# Designing a minibinder for a DUF3052 domain-containing protein

The target is a DUF3052 domain-containing protein: MSRALWQKLGYKPGTVAVADEAPERYRSLLAGLPGGVTFGTLDDRPTLVHHFTTEAAGLDARLAVFADAIARNGAIWVSWPKKGSGVASTVTGDVVRGAAFPLGLVDVKVCAVDDTWTATKLVIRKELR

The starting binder is: SLSIADYLRRELRKLGLDEFVAERLIRMFMYLRRLYRMLREAGGSREARRRLERQIRRAREDFFRALRRNGASEEFIEKIRRLFQ

A model of the two together, with the target as the first chain:
């Protein structure tokens, strides 16, 4: 059984989401999205941020912004182009992990968004230092 | 001589922030400094300069919002803001 994209990304009633630099068709990719989801800004303490990027430069600073802004139990999805998609990118899974780990973020899940974009899910570590 | 990042780290320590929060703030600060440097050195198209100026406005807003959320006083904010003048 194939789950809808919004289910794979963790959208649910009560989600306050930010779609950052998302492709124009992003909302159509979320077809079937349940009621009770709000698309807002980083000022709204989002529970889900989905960031799209093709450039490794500055990614750590963007993730720092998201980590500061999200609810403690929230998630940050980072999407970058798949190999063979025809879209140039300096972002890889290793780049995302390297940017995320110093900020107290860990990667917990991967999924495809569409034929172009892959995604990894980042969450805030809850362990003591 | 104290680097700017070392200066900010010492000032942030006075706020009692954990190391990950401090690292987030440092990364935002250094990125903002990098954008200002790029703008000073820019000789590119009007469109490229406008894109960079939009990035700076967003990065500045994000950074100072994060400082306030993590307990920075207005005095501290003003002190840091002057580093970009």
């Amino acid at each position: 059984m194939s789950r809808a994209l919004w289910q794979k990304l963790g959208y649910k009633p009560g989600t306050v989401a930010v779609a950052d630099e998302a492709p124009e068709r992003y909302r159509s990719l979320l077809a079937g999205l349940p009621g009770g989801v709000t698309f807002g800004t980083l000022d709204d303490r989002p529970t889900l941020v989905h960031h799209f990027t093709t450039e490794a430069a500055g990614l750590d600073a963007r993730l720092a912004v998201f980590a500061d802004a999200i609810a403690r139990n929230g998630a940050i999805w980072v999407s970058w182009p798949k190999k063979g998609s025809g879209v140039a990118s300096t972002v890889t899974g290793d780049v995302v992990r390297g940017a995320a780990f110093p900020l107290g973020l860990v990667d917990v899940k991967v999924c495809a968004v569409d034929d172009t974009w892959t995604a990894t899910k980042l969450v805030i570590r809850k362990e003591l230092r | 001589s104290l680097s700017i990042a070392d200066y900010l780290r010492r000032e942030l320590r006075k706020l009692g922030l954990d190391e990950f929060v401090a690292e987030r703030l440092i990364r935002m600060f250094m990125y903002l400094r990098r954008l200002y440097r790029m703008l000073r050195e820019a000789g590119g198209s009007r469109e490229a300069r406008r894109r960079l100026e939009r990035q700076i406005r967003r990065a500045r807003e994000d950074f100072f919002r994060a400082l306030r959320r993590n307990g920075a006083s207005e005095e501290f904010i003003e002190k840091i803001r002057r580093l970009f003048q």

Every structure here is a computed model of binder and target together, so the binding outcomes are predictions, not measurements.

## Side chains along binder helices 2 and 3

What does D18Q+F20L+Y31K+R65K do to the starting design?

It is predicted to weaken binding greatly. In the starting binder, Phe20 rests against target Pro102, Leu103 and Gly104, Tyr31 covers target Gly58 and Ala61, and Arg65 forms a salt bridge with target Asp43. Binder Asp18 has no steady partner. The candidate cannot be placed reliably on the target, so no single mutation can be blamed.

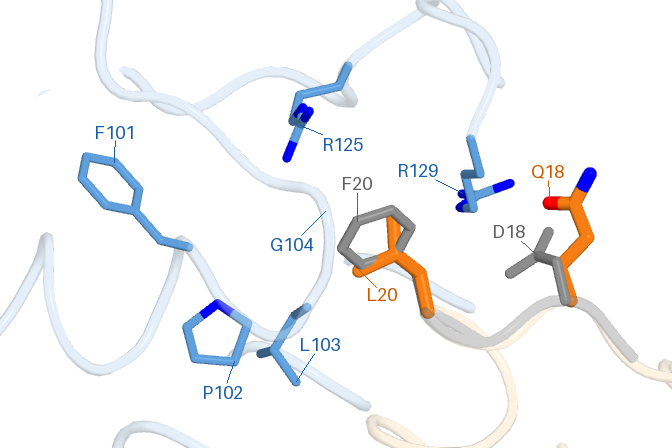
F20L and D18Q are overlaid on the earlier pose near target Pro102, Leu103 and Gly104, with old side chains gray, new ones orange and target residues blue. Throughout, dashed lines are the polar contacts of just the one model drawn; the discussion ignores those that don't recur across predictions.

How does E19F+R65Q fare?

Predicted binding is weaker. Binder position 19 makes no lasting contact as either residue, while neutral Gln65 gives up the salt bridge to target Asp43, a plausible cause of the decline. Binder Glu23 also loses touch with target Pro102.

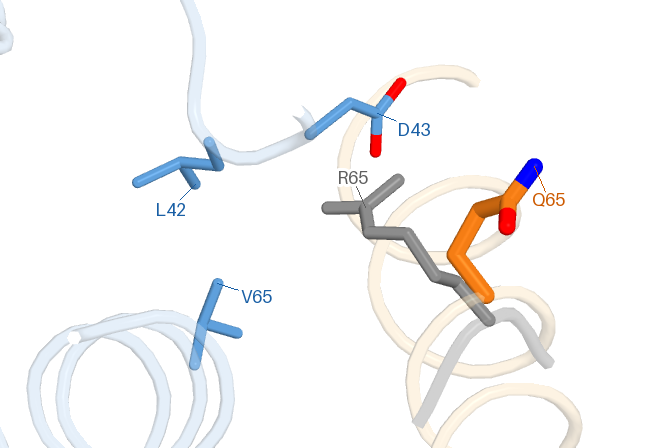
R65Q is shown with target Leu42, Asp43 and Val65.

What follows from E23F+R65H?

The modelled interaction gets weaker. Binder Phe23 reaches target Leu103 as well as Pro102, but the shorter, mostly uncharged His65 only grazes target Asp43. Binder Arg24 also loses its hydrogen bond to the backbone of target Leu103. The added nonpolar contact apparently does not repay these polar losses.

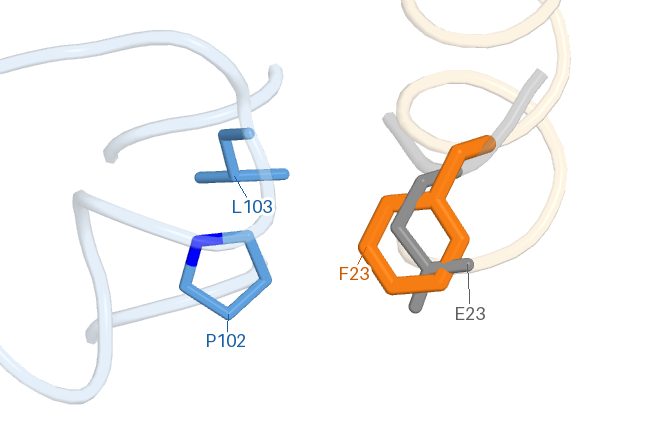
E23F appears beside target Pro102 and Leu103.

How does binding respond to R58D+R65Q+R69L+N70V?

This candidate is predicted to bind far more weakly, and its position on the target is uncertain. The original helix 3 residues face acidic partners: binder Arg58 pairs with target Glu21, Arg65 with target Asp43, and Arg69 and Asn70 with target Asp68. Removing the arginines and adding an aspartate probably spoils that charge match.

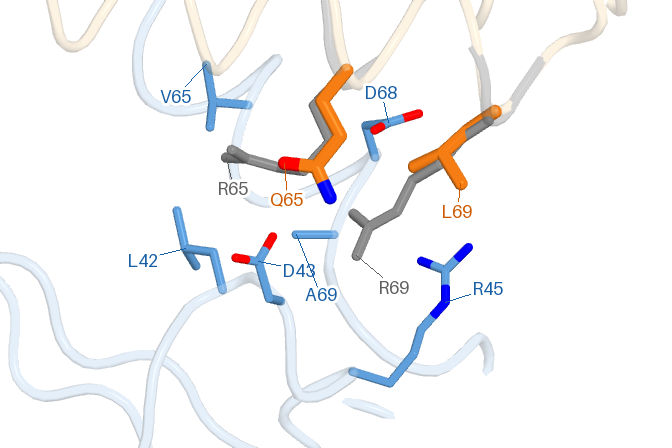
R69L and R65Q are overlaid on the earlier pose near target Asp43, Arg45 and Asp68.

What is the effect of F20V+M28I?

Predicted binding is about the same, and the mutations are not kept. Binder Val20 holds on to target Leu103 and trades target Pro102 and Gly104 for Leu128, while binder Glu23 also leaves Pro102. Binder Ile28 lies against target Ala64 and Val65, just as methionine does. Both helix 2 sites seem to accept another hydrophobic shape, at least in this pairing.

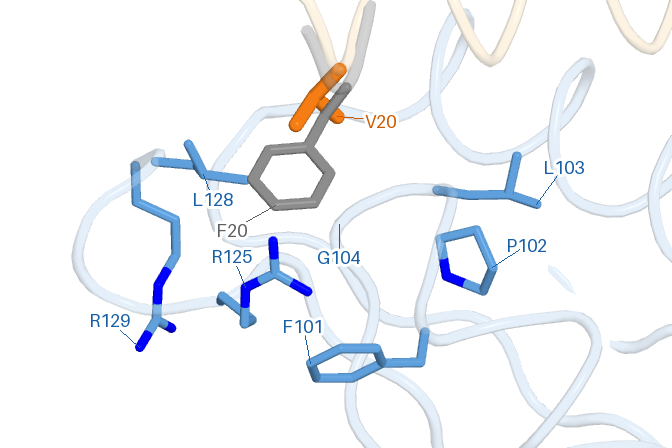
F20V is drawn among target Pro102, Leu103, Gly104 and Leu128.

## Around target Glu21, Arg62 and Asp43

Does E23W+R58H change the interaction?

It is predicted to impair binding. Binder Trp23 touches only target Pro102, as glutamate does, so its bulk reaches nothing new. Binder His58 loses both the salt bridge to target Glu21 and the contact with target Arg62. This suggests that the long, charged arginine is useful despite the like charge beside it.

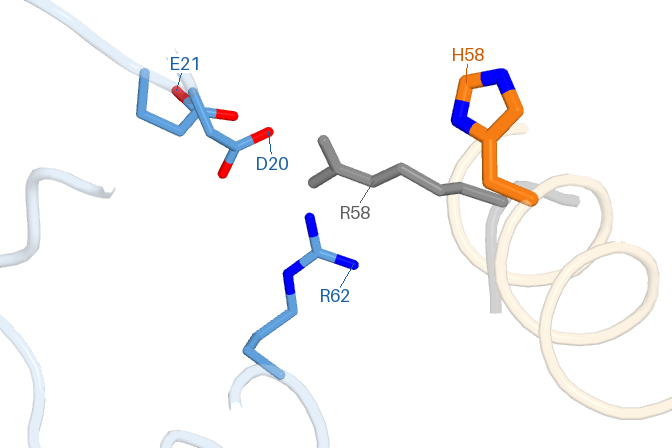
R58H is shown with target Asp20, Glu21 and Arg62.

What happens with R58A+A66R?

The modelled interaction gets much weaker. Binder Ala66 only brushes target Asp68, whereas Arg66 forms salt bridges with target Asp43 and Asp68 and meets target Ala69. However, binder Ala58 has no steady contact, Phe20 leaves target Pro102 and Leu103, and Glu23 leaves target Pro102. New salt bridges apparently cannot offset losses spread across both helices.

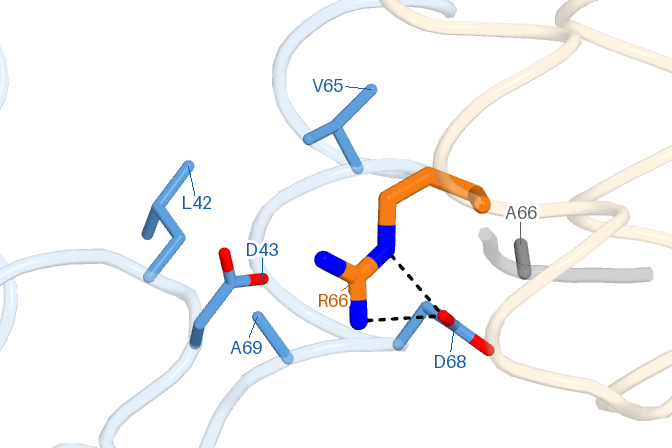
A66R appears near target Asp43, Asp68 and Ala69.

How does F20Y+R24Q+D62E+R65F compare with the best design so far?

Predicted binding is far weaker, with no dependable model of the complex. The mutations replace binder Arg24, which hydrogen bonds to target Leu103, and binder Asp62 and Arg65, which pair with target Arg62 and Asp43 respectively. They also add a hydroxyl to the ring at binder position 20. Their separate effects are unknown.

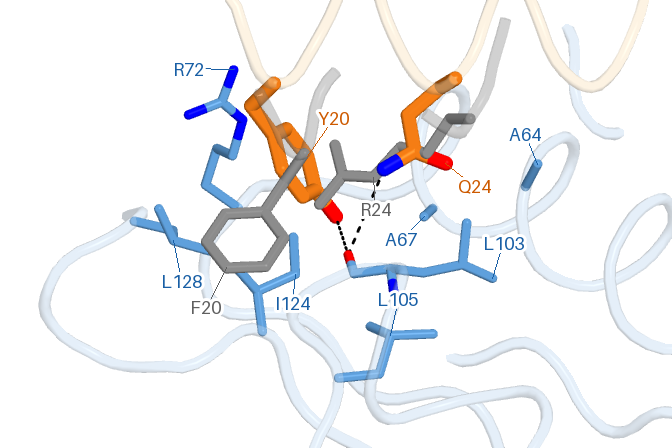
F20Y and R24Q are drawn with target Ala64, Ala67, Leu103 and Leu128.

What does E23P+R65K do?

The candidate is predicted to bind more weakly. Binder Lys65 preserves the salt bridge to target Asp43, and binder Arg27 gains contact with target Leu103, but Pro23 no longer reaches target Pro102. Proline lacks a backbone hydrogen bond donor and may disturb helix 2, although a cost from the lysine cannot be excluded.

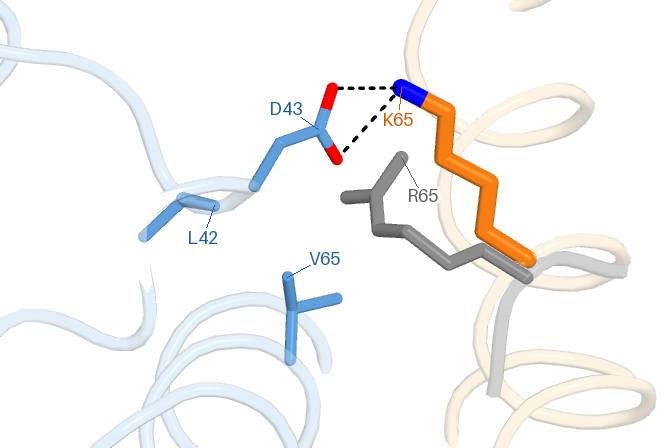
R65K is shown beside target Leu42, Asp43 and Val65.

## Around target Leu103, Ala64 and Asp68

What comes of D18R+F20I?

It is predicted to strengthen binding, and this candidate becomes the best design so far, carrying both mutations forward. In the binder's loop, Asp18 has no steady contact, whereas Arg18 donates a hydrogen bond to the backbone of target Leu128, despite sitting near the like charge of target Arg72. Binder Ile20 keeps target Leu103 and Gly104 and exchanges target Pro102 for Leu128. Binder Glu23 also lets go of Pro102. Engaging target Leu128 through both hydrogen bonding and nonpolar contact may explain the gain, but neither mutation is tested alone.

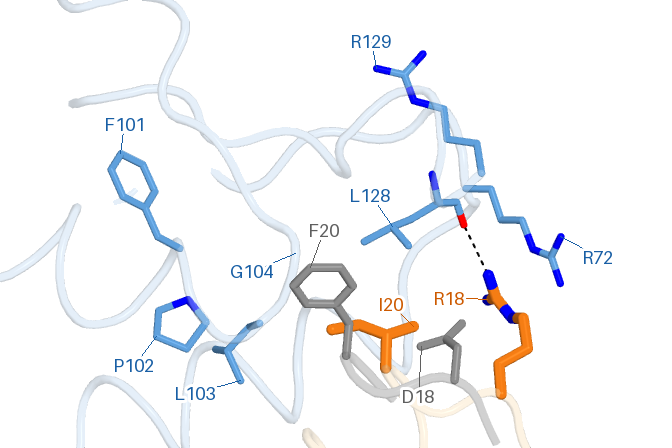
F20I and D18R appear with target Arg72, Leu103, Gly104 and Leu128.

How does D6R+A22V+R24I+M28I affect this design?

The modelled interaction gets far weaker, and no reliable binding arrangement emerges. Binder Asp6 and Ala22 have no steady target contacts to lose. Binder Arg24, by contrast, lays its long side chain against target Ala64, Ala67 and Leu103 and hydrogen bonds to that leucine's backbone, which an isoleucine side chain cannot do.

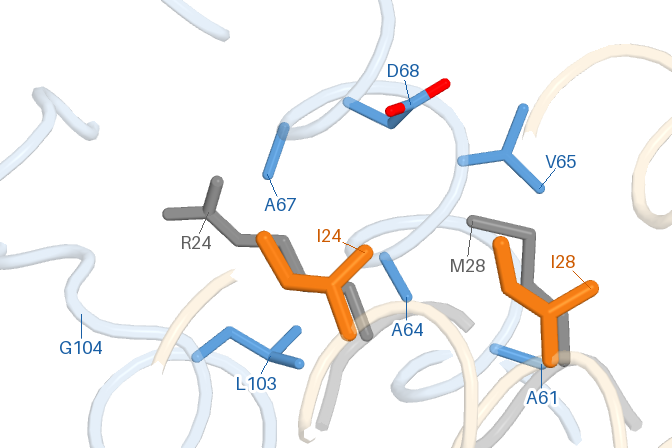
R24I and M28I are shown with target Ala64, Val65, Ala67 and Leu103.

What about R24I+M28I alone?

Predicted binding is again much weaker. Binder Ile28 retains methionine's contacts with target Ala64 and Val65, while Ile24 keeps only target Ala64 and loses the hydrogen bond. Since M28I is tolerated alongside F20V, the loss of binder Arg24 is the likelier cause.

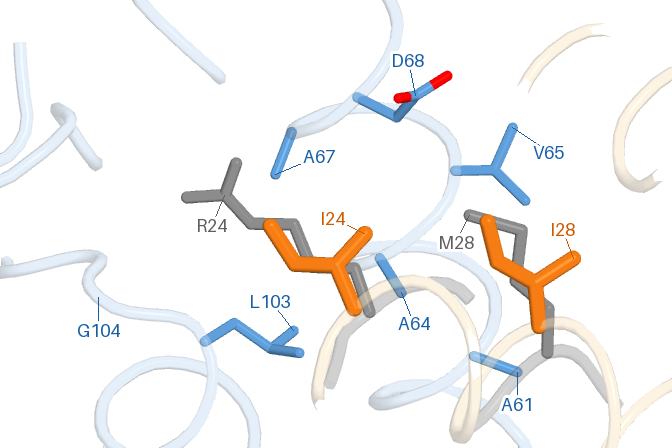
Target Ala64, Val65, Ala67 and Leu103 are drawn around R24I and M28I.

Where does V21F+Y31I+R69N+N70K lead?

It is predicted to impair binding severely. In the best design so far, binder Arg69 bridges target Asp43 and Asp68, binder Asn70 hydrogen bonds to the same Asp68, and binder Val21 just skims it. Disturbing that cluster while removing the ring of binder Tyr31 may be responsible, though the candidate's placement is too uncertain to tell.

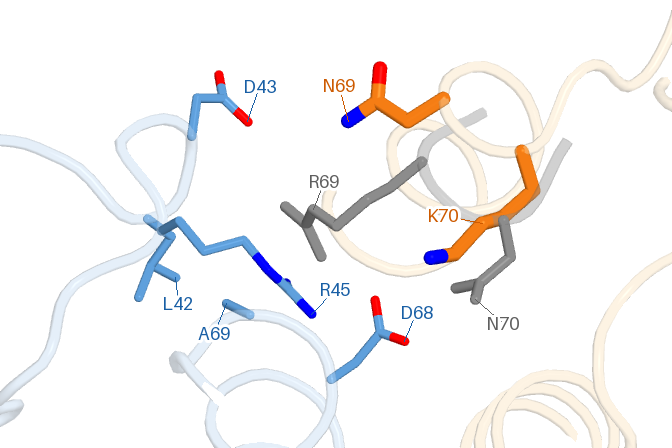
R69N and N70K appear near target Asp43, Asp68 and Ala69.

What is the result of I20F+R24N+R58P+R65K?

The candidate is predicted to bind much more weakly and has no trustworthy pose. Binder position 20 reverts to phenylalanine, and Asn24 probably lacks arginine's reach toward target Leu103. Binder Pro58 removes the charge that here pairs with target Asp20 and Glu21, and it may also distort helix 3.

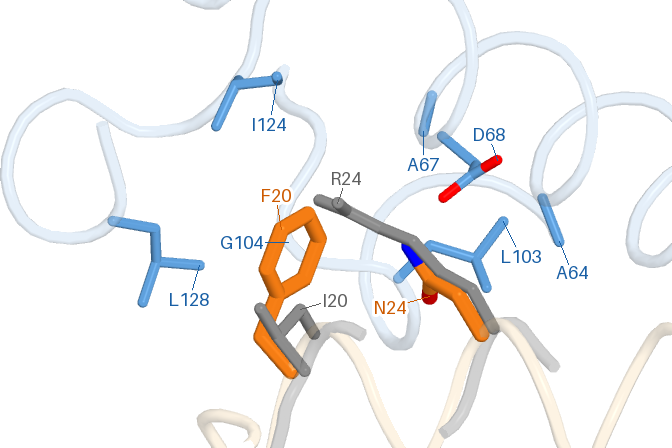
R24N and I20F are shown with target Ala64, Leu103, Gly104 and Leu128.

## The target surface from Glu55 to Ala69

How does Y7W+L17I+R27T+Q55K fare?

Predicted binding is stronger, so all four mutations join the best design so far. Binder Thr27 gives up arginine's salt bridge with target Asp60 but sits against target Asp60, Ala64 and Leu103. Binder Lys55 forms a salt bridge with target Glu55, where glutamine has no steady partner. The compact threonine and the new charge pair are both plausible contributors. Binder positions 7 and 17 make no lasting target contact before or after, though indirect effects remain possible.

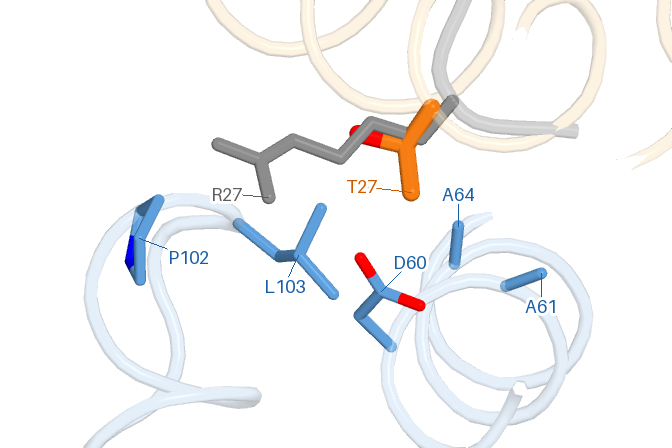
R27T is drawn with target Asp60, Ala64 and Leu103.

What does L2E+D6A+E23T+R24I do to this design?

It is predicted to weaken binding. Binder positions 2 and 6 stay off the interface, and Thr23, like glutamate, only grazes target Pro102 and Leu103. Binder Ile24 still touches target Ala64 and Leu103 but loses target Ala67 and the backbone hydrogen bond. The salt bridge from binder Lys55 also disappears, and a new hydrogen bond from binder Arg69 to the backbone of target Asp68 apparently does not compensate.

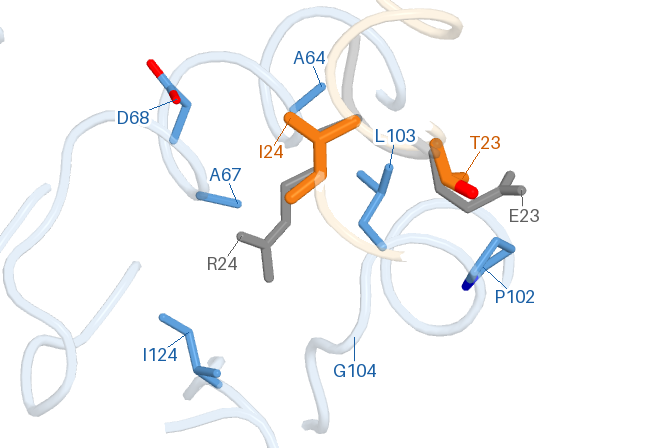
R24I and E23T appear beside target Ala64, Ala67, Pro102 and Leu103.

How does binding respond to R18L+E23I+R24M+R65H?

The modelled interaction gets much weaker, leaving the binder without a well-defined position. Binder Leu18 and Met24 cannot supply the side-chain hydrogen bonds that the arginines make to the target backbone at Leu128 and Leu103. Binder His65 is also a poor charge partner for target Asp43. These losses probably add up.

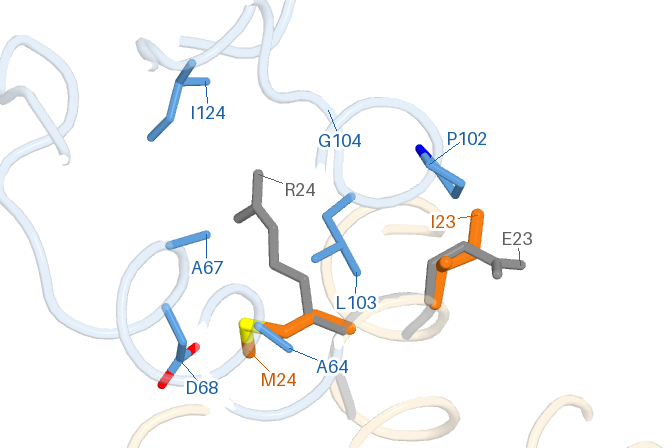
R24M and E23I are overlaid on the earlier pose near target Ala64, Pro102 and Leu103.

What follows from M28I+Y31F+D62E+R69I?

Predicted binding is far weaker, and the new contacts cannot be assigned with confidence. The sharpest chemical change is R69I, which removes the charge bridging target Asp43 and Asp68. The milder mutations could matter too: binder Glu62, for example, may be too long to meet target Arg62 as aspartate does.

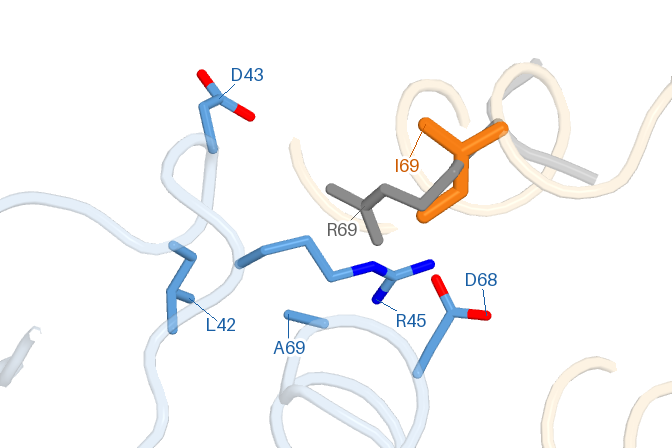
R69I is overlaid on the earlier pose near target Asp43, Arg45 and Asp68.

What does R24I+M28I do with binder Thr27 and Lys55 in place?

It is predicted to weaken binding greatly. Binder Ile28 keeps target Ala64 and Val65, and Ile24 touches target Ala64 and Leu103. Yet the hydrogen bond to target Leu103 is gone, as is the salt bridge from binder Lys55 to target Glu55. Nonpolar contact again seems unable to replace binder Arg24.

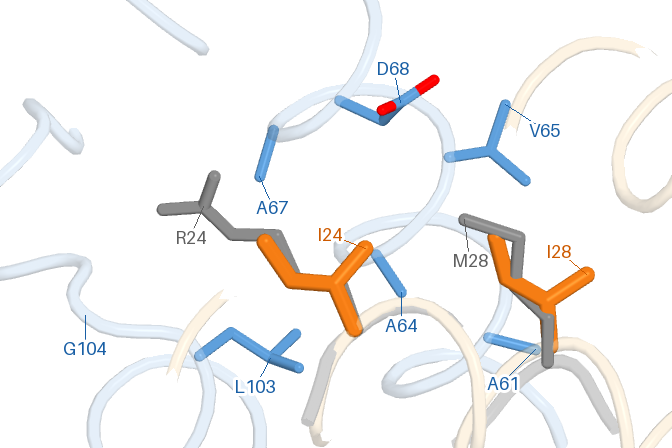
R24I and M28I are drawn among target Ala64, Val65, Ala67 and Leu103.

## The whole interface

The best design overall carries Y7W+L17I+D18R+F20I+R27T+Q55K. It is predicted to bind more tightly than the starting binder, through a confidently modelled interface.

Its sequence is: SLSIADWLRRELRKLGIREIVAERLITMFMYLRRLYRMLREAGGSREARRRLERKIRRAREDFFRALRRNGASEEFIEKIRRLFQ

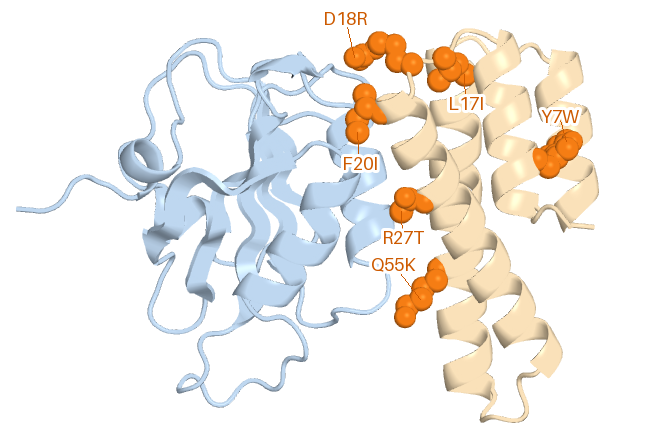
The final complex shows the target in pale blue and the binder in pale orange, with side chains that differ from the start as orange spheres.

On binder helix 2, the predictions favor arginine at position 24, where it combines contact with target Ala64, Ala67 and Leu103 with a hydrogen bond to the target backbone. Every candidate that replaces it has weaker predicted binding, though each carries other mutations too. Around it, the favored binder has branched, hydrophobic Ile20 against target Leu103 and Leu128, compact Thr27 against target Asp60 and Ala64, nonpolar Met28 against target Ala64 and Val65, and aromatic Tyr31 over target Gly58 and Ala61. In the preceding loop, binder Arg18 offers a long hydrogen bond donor to the backbone of target Leu128.

On binder helix 3, the predictions favor complementary charges: Lys55 for target Glu55, Arg58 for target Glu21, Arg65 for target Asp43, Arg69 for target Asp43 and Asp68, and Asp62 for target Arg62. Binder Asn70 adds a hydrogen bond to target Asp68.

The predictions argue against trading binder Arg24, Arg58, Arg65 or Arg69 for neutral or acidic residues, placing proline in the contacting helices, or relying on an aromatic residue at binder position 23 to make up for a lost salt bridge.